Side-chain preferences of a nanobody modelled against a GyrI-like protein

The site on this GyrI-like small molecule binding domain-containing protein posed a problem of mixed chemistry. Its helices, strands and loops presented aromatic rings and prolines alongside acidic and basic side chains, so a binder had to cover nonpolar surface without stranding charged groups away from water. The binder was a nanobody (VHH). All structures and changes in binding described here were computed by a model that assessed predicted interfaces, and none was measured.

Target sequence: MELPLRRVERTETPVMFVAAKDGSDEIGPAWDHLETLLGSLRKRRFLGVFDDSGIYRCCVQIRAGDHPDQLGLQSGVVPGGQYLSATVRGPQPAAYALLTPTFEQLRRSGDRDDTRPSIEYYRRHDRIDLLMPILELIRHGGPETRHPPAAGVRSRDLRDESVPGAG

Starting nanobody sequence: QVQLVESGGGVVQPGRSLRLSCAASGFISIMAVIGWYRQAPGKQRELVASILKLFDFTNYADSVKGRFTISRDNSKNTMYLQMNSLKPEDTAVYYCAKFKMRGGYSEWYWGQGTQVTVSS

A model of the two together, with the target as the first chain:
């Protein structure tokens, strides 16, 4: 099944998180640990963040008044820049079953930037935004809105070395 | 790894109530979807009610809305289904189920089921 895709530009997102081994039974307990340390899930924006390192970060977006150190949480940043996005909709658990095939679609459909993580943005009980970072399309002599990409503009390379544990 | 054990089924007259319990070995993550399904003879298994803690959201099949209530006791790692105003059409084997969210997509964990029979 193919979902509509769109390019989005995101700003850098500060997060606090609990890390787990990607593709493992440790992820559930990591989310629970995050809940325990937070005390309340209300008005939080939850993100699953992962890359080729084999680490999955169970994240919340930092909001004013959060003190990750005082909560016992790690802190970090989800990089900004260009992403290719698809939205998975529908009642759970059917939406969860679509995560893996949708990331496969994203990988087939764009030039993945393997220096930045992919994102599962849990927006609503029936909506998950999936985002894959993509290389900025650089035309020779184009205006500067530069991300720190690898040196050298490369032709499209669809060979993707993604970690399979991405949803 | 996770085992789910249902209890509370039985034979009751129409209009009466039953409460089903599902005890889970292991944990129930805030990201998991856990709930109740039922299967009547000759029919496919269908969702009755489910809960997703992350958004404090419960979902009910239309046929049970207003009569059934799903709830969860985190201290006992137990999920409940309160079934009021039971009808003969509610006769089925009821299963507690968990869908694993990450690290094992498309993995369902099922209990062995508890029979509910609503008859005169």
């Amino acid at each position: 099944m193919e979902l509509p895709l769109r390019r989005v530009e995101r700003t850098e997102t500060p997060v606090m998180f609990v890390a787990a081994k990607d593709g493992s039974d440790e992820i559930g307990p990591a989310w629970d640990h995050l809940e325990t340390l937070l005390g309340s899930l209300r008005k939080r924006r939850f993100l699953g963040v992962f890359d080729d390192s084999g680490i999955y970060r169970c994240c919340v977006q930092i909001r004013a008044g959060d003190h990750p150190d005082q909560l016992g949480l790690q802190s970090g940043v989800v990089p900004g820049g260009q992403y290719l996005s698809a939205t998975v909709r529908g009642p759970q658990p059917a939406a969860y079953a679509l995560l893996t095939p949708t990331f496969e679609q994203l990988r087939r459909s764009g030039d993945r930037d393997d220096t930045r993580p992919s994102i599962e943005y849990y927006r609503r009980h029936d909506r998950i935004d999936l985002l894959m970072p993509i290389l900025e399309l650089i035309r020779h002599g184009g205006p500067e809105t530069r991300h720190p990409p690898a040196a050298g503009v490369r032709s499209r390379d669809l060979r993707d070395e993604s970690v399979p544990g991405a949803g | 790894q996770v085992q789910l054990v249902e209890s509370g089924g039985g034979v009751v007259q129409p209009g009466r109530s039953l409460r089903l319990s599902c005890a889970a070995s292991g944990f129930i993550s805030i990201m998991a979807v856990i709930g109740w399904y039922r299967q009547a003879p000759g029919k496919q298994r269908e969702l009755v009610a489910s809960i997703l803690k992350l958004f404090d959201f419960t979902n009910y099949a239309d046929s049970v809305k207003g009569r059934f209530t799903i709830s969860r006791d985190n201290s006992k790692n137990t999920m409940y289904l309160q079934m009021n105003s039971l009808k003969p059409e509610d006769t089925a084997v009821y299963y507690c189920a968990k869908f694993k969210m990450r690290g094992g997509y498309s993995e369902w964990y099922w209990g062995q089921g508890t029979q509910v029979t609503v008859s005169s």

Residues were numbered sequentially along each chain, without an antibody numbering scheme. Each variant was made from, and compared with, the parent sequence, meaning the best nanobody up to that point. Substitutions were carried forward only when a variant became the parent.

Variant 1. F27D replaced a CDR1 ring lying against target G28, P29 and D32, and F57S replaced a CDR2 ring touching target H125. The pair came out about level with the parent sequence in the prediction. D27 kept only target P29, S57 still reached H125, and binder S50 and N59 gained hydrogen bonds to the backbone of target Q92, which may have offset the lost packing.

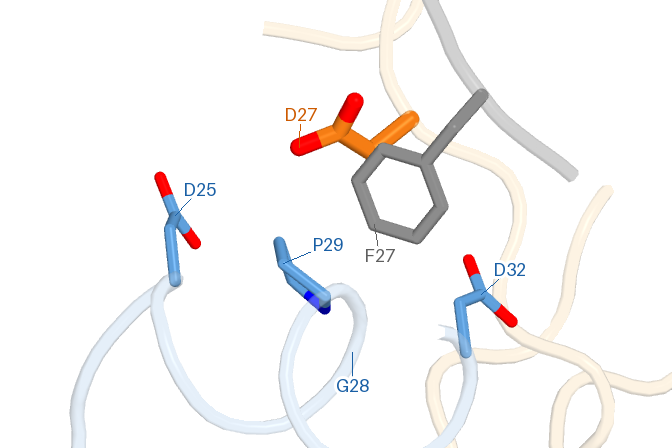
F27D beside target D25, G28, P29 and D32, with the old side chain in gray, the new one in orange and target residues in blue. Here and below, any dashes link polar atoms that lie close in one sampled model; some don't hold up in repeat predictions, and the text doesn't count them.

Variant 2. S29R changed a CDR1 serine resting on target G28, while F55L changed a CDR2 ring spanning target Y122, R123, R124 and H125. In the prediction this variant came out behind. It could not be placed reliably on the target, so crowding by the arginine and loss of the ring both remained possible causes.

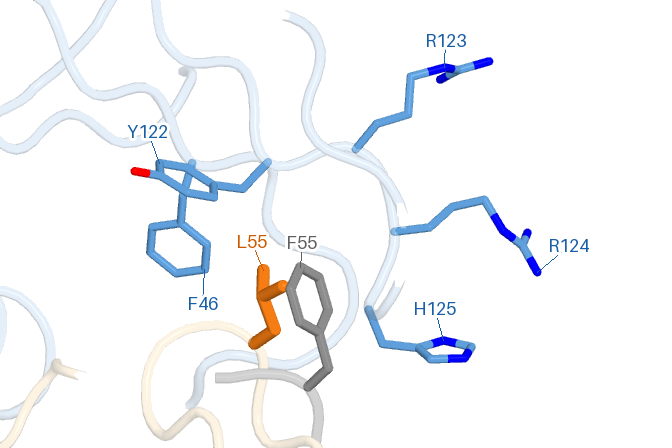
F55L with target F46, Y122, R123, R124 and H125.

Variant 3. F99Y and M101P were made together in CDR3, where the phenylalanine had touched target P93, Y96 and A97, and the methionine target Y96. The variant came out ahead in the prediction and became the parent sequence. Both new residues kept the same partners, so the contacts did not explain the gain. Proline may have stiffened the loop in a useful shape, but neither substitution was tested alone.

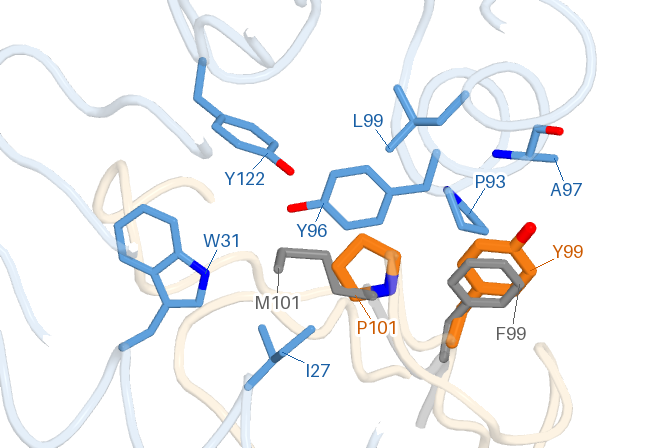
F99Y and M101P among target W31, P93, Y96, A97 and Y122.

Variant 4. I30T altered a CDR1 isoleucine that nestled against target W31, D32, E35 and L41 and hydrogen-bonded to D32 through its backbone. The prediction put it far behind the parent, with no dependable bound arrangement. Threonine is branched like isoleucine but smaller and polar, which suggested that the surface around target W31 needed fuller hydrocarbon cover.

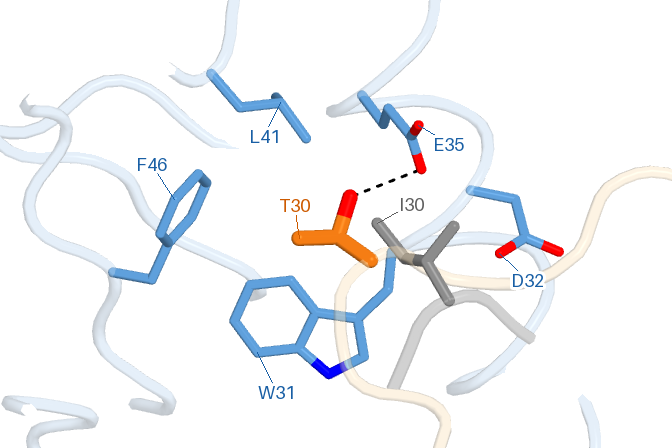
I30T with target W31, D32, E35, L41 and F46.

Variant 5. L52I moved the branch point of a CDR2 side chain touching target H125. The predicted standing was essentially unchanged. I52 lay against target Q92 instead, while binder L54 gained target L41 and binder F55 lost target R123. Either aliphatic shape seemed acceptable here.

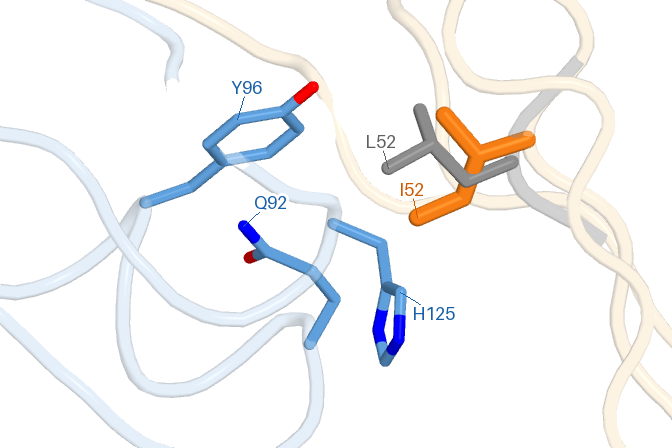
L52I near target Q92, Y96 and H125.

Variant 6. Y99L exchanged the CDR3 ring on target P93, Y96 and A97 for a smaller aliphatic group. This variant came out far ahead in the prediction and was adopted as the parent sequence. Leucine held the same partners, while binder L47 reached target P93, binder F57 met target P91, and binder S50 bonded to the backbone of target Q92. The smaller side chain probably let this target loop settle closer, outweighing the loss of salt bridges from binder R102 to target D22 and E120.

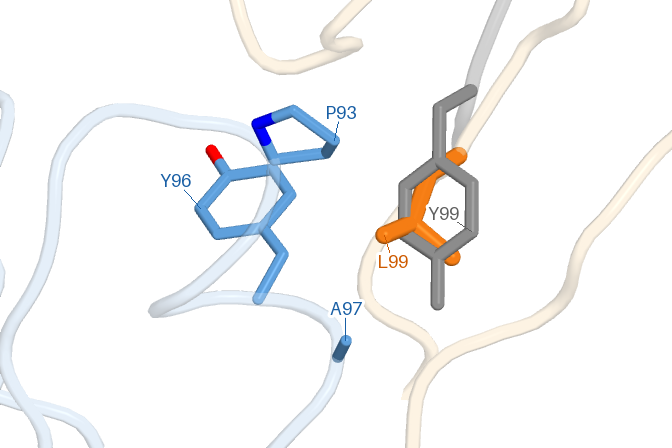
Y99L against target P93, Y96 and A97.

Variant 7. V33P in CDR1 was combined with L54Y in CDR2. The valine had contacted target Q92, P93 and Y96, and the leucine target F46. The combination fell far behind in the prediction, and its position on the target was uncertain. Proline, which lacks a backbone amide hydrogen, might have distorted CDR1, or tyrosine might have been too bulky; the two effects could not be separated.

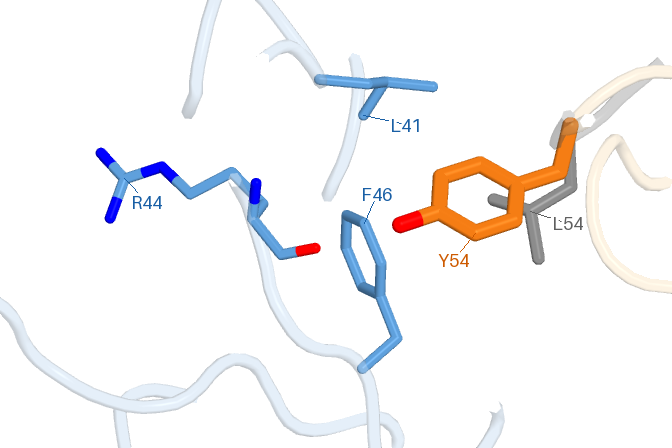
L54Y beside target L41, R44 and F46.

Variant 8. F55V shortened the CDR2 residue that lay along target Y122 through H125. It came out far behind in the prediction, and no trustworthy complex emerged. A flat ring can cover aromatic neighbours and the aliphatic stems of arginines, a reach that valine probably lacked. This reading also fitted variant 2, which carried leucine here.

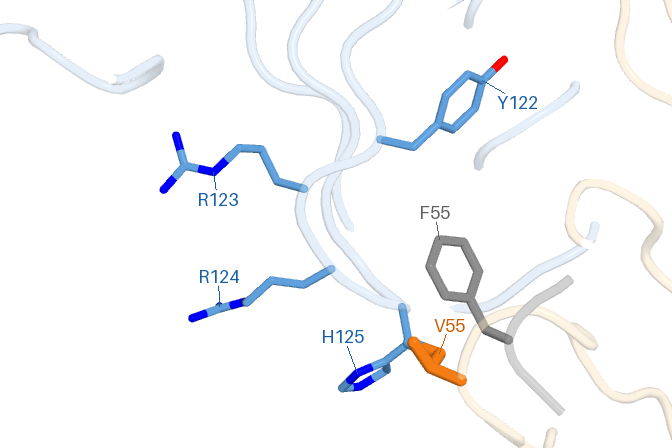
F55V with target Y122, R123, R124 and H125.

Variant 9. P101Q and Y105N placed amides at CDR3 positions that had touched target Y96 and T100, respectively. The prediction left this variant far behind the parent. Q101 kept target Y96 and formed hydrogen bonds to target Y56 and Y122, whereas N105 only grazed target T100 and E120. Binder F57 lost target P91 and Q92, and binder R102 lost a salt bridge to target D25. The new bonds may not have repaid the cost of shedding water and packing, although neither substitution could be singled out.

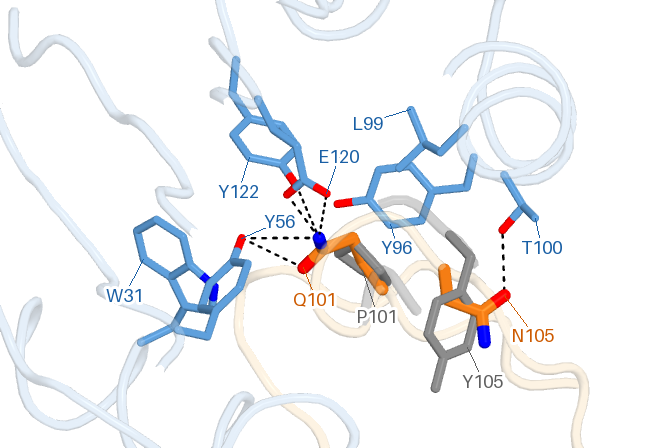
P101Q and Y105N among target Y56, Y96, T100, E120 and Y122.

Variant 10. I30D introduced an acid where isoleucine had met target W31, D32 and E35, and R102G removed a CDR3 arginine bonded to target S24 and D25. Together they came out far behind in the prediction, without a reliable binding geometry. Aspartate would be expected to repel the two neighbouring target acids, and variant 4 had already shown position 30 to be sensitive, but glycine may also have loosened CDR3.

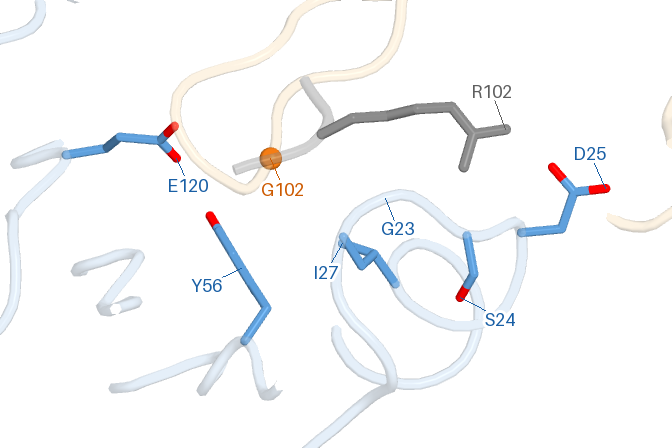
R102G near target G23, S24, D25, I27, Y56 and E120.

Variant 11. K100E reversed the charge of a CDR3 lysine that formed a salt bridge with target D25. It came out ahead in the prediction and became the parent sequence. E100 now sat near the like-charged D25, so its own contact did not explain the result. Elsewhere, binder Y37, L52 and R102 gained contacts with target P93, Y96 and G23, respectively, while binder F57 left target P91 and Q92. A broader resettling of the interface may have outweighed the repulsion.

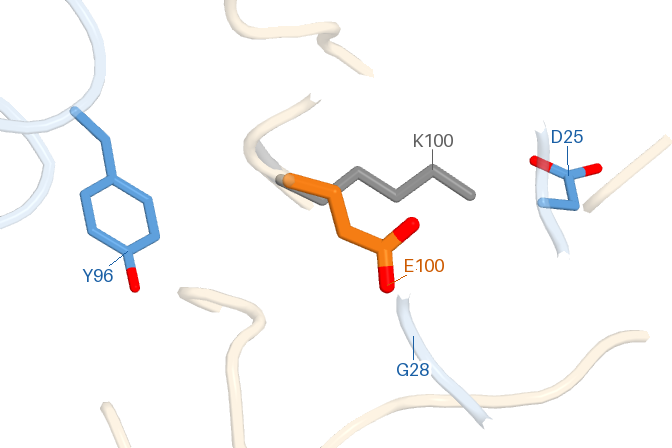
K100E with target D25, G28 and Y96.

Variant 12. R102L replaced the arginine that rested on target G23 and S24 and paired with target D25. The variant was neither clearly ahead nor behind in the prediction. Leucine only brushed the target, and the hydrogen bond from binder Y109 to target D25 disappeared, as did the close approach of binder E100 to that acid. The salt bridge was perhaps worth little, or its loss was balanced by reduced repulsion.

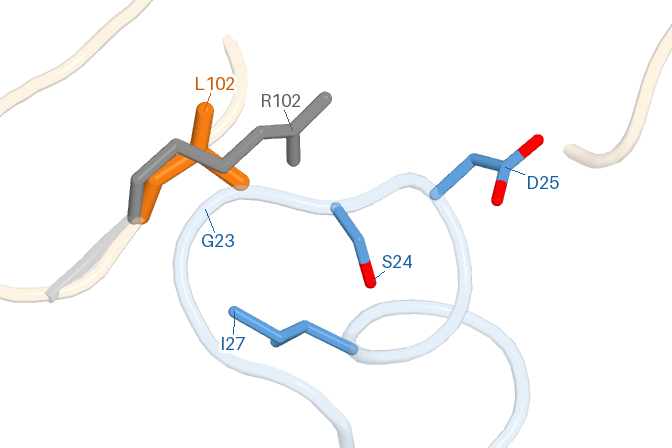
R102L beside target G23, S24, D25 and I27.

Variant 13. Y105R put a positive charge in place of the CDR3 ring touching target T100. It finished roughly even with the parent in the prediction. Arginine preserved that contact, although the backbone of binder G103 lost its bond to target D22. The long stem of arginine apparently served about as well as the ring.

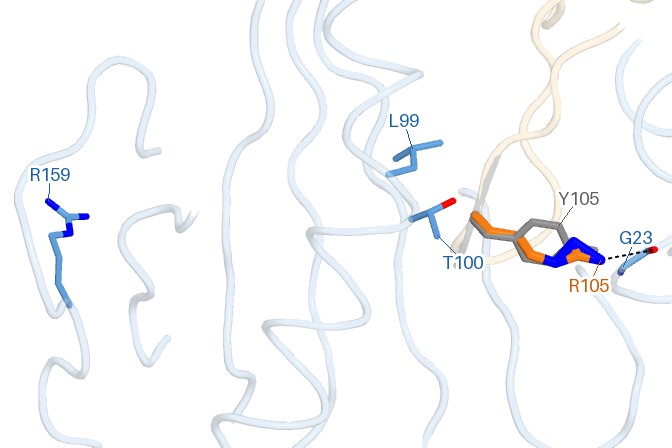
Y105R with target G23, L99, T100 and R159.

Variant 14. P101F introduced an aromatic group where proline lay against target Y96 and Y122. The prediction scarcely distinguished it from the parent. F101 retained target Y96, binder M31 and S106 lost their hydrogen bonds to that residue, and binder F55 gained target F46. Such exchanges may have cancelled out, and the rigidity of proline did not appear essential.

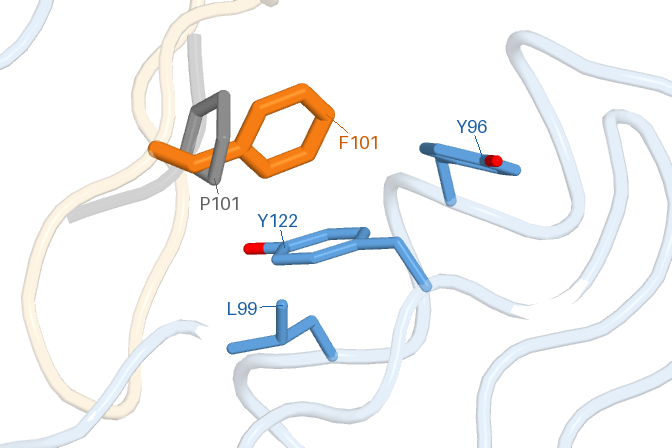
P101F against target Y96, L99 and Y122.

Variant 15. S106Y enlarged a CDR3 serine that touched target L99 and made hydrogen bonds with target Y96 and T100. The two sequences came out about level in the prediction. Tyrosine lay against target Y96, L99 and Y122 and hydrogen-bonded to Y122, but binder F55 lost target Y122, R123 and R124. The new ring seemed to redistribute packing with little net benefit.

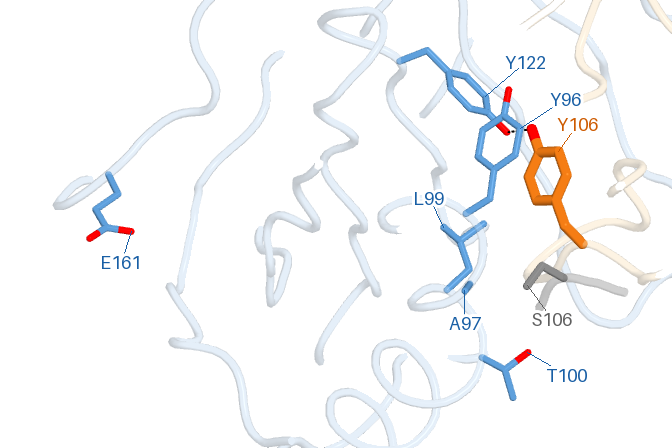
S106Y among target Y96, A97, L99, T100 and Y122.

Variant 16. G104F added a ring to a CDR3 glycine whose backbone bonded to target E120. In the prediction it came out far behind. F104 reached target F50 and F103, and its backbone bonded to target T100 instead. In CDR1, however, S29 lost hydrogen bonds to target G28 and D32, and I30 lost its packing against D32. Accommodating the ring probably shifted CDR1 on the target helix, or cost a loop shape available to glycine.

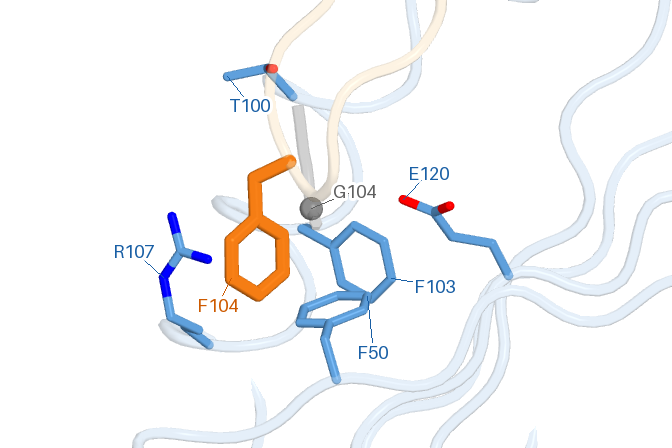
G104F with target F50, T100, F103, R107 and E120.

Variant 17. L99F changed the binder leucine on target Y96 and A97, and E107Y changed a CDR3 residue with no persistent target contact. The pair ended far behind the parent in the prediction. F99 added target P93 and Y107 found no steady partner, while binder S29 lost its bonds to target G28 and D32, and binder L52 lost target Y96. A penalty for a ring at position 99 would agree with variant 6, although E107Y may have contributed.

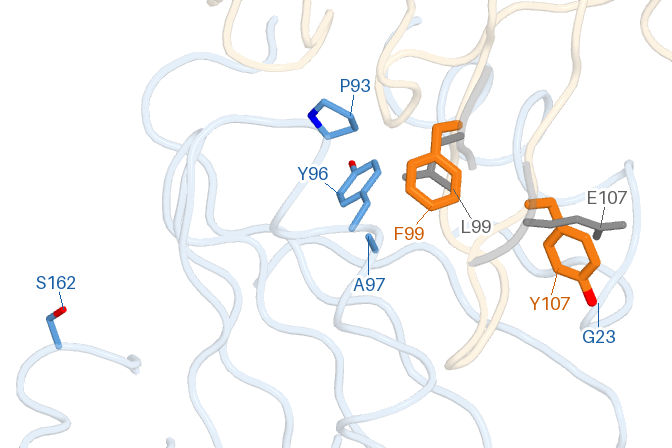
L99F and E107Y with target G23, P93, Y96, A97 and S162.

The best design overall was variant 11, which differed from the start by F99L, K100E and M101P. It came out far ahead of the starting nanobody in the prediction, and its interface was modelled with confidence.

Final nanobody sequence: QVQLVESGGGVVQPGRSLRLSCAASGFISIMAVIGWYRQAPGKQRELVASILKLFDFTNYADSVKGRFTISRDNSKNTMYLQMNSLKPEDTAVYYCAKLEPRGGYSEWYWGQGTQVTVSS

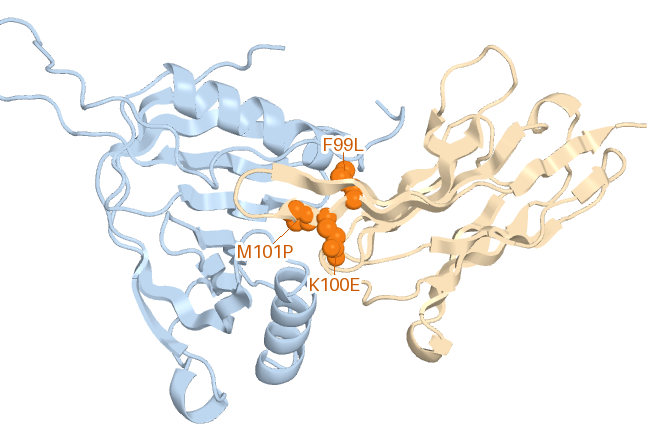
The whole final complex, with the target in pale blue, the binder in pale orange and the side chains that differ from the start as orange spheres.

For this target, the predictions favored an interface carried by nonpolar side chains of well-matched size. The clearest preferences in the binder were isoleucine at 30 against target W31, phenylalanine at 55 along target Y122 through H125, and leucine in preference to a ring at 99 against target Y96 and A97. They also favored glycine over phenylalanine at binder position 104 and, for reasons the local contact did not reveal, glutamate over lysine at 100. Proline and phenylalanine served similarly at 101, and binder positions 27, 52, 57, 102, 105 and 106 each tolerated an alternative.

The predictions weighed against a polar residue at binder position 30, a smaller aliphatic one at 55, and aromatic bulk at 99 or 104. V33P with L54Y and P101Q with Y105N were also disfavored, though only as pairs. New hydrogen bonds or aromatic contacts did not reliably improve predicted binding when contacts elsewhere were lost, so each substitution was best judged by its effect on the whole interface.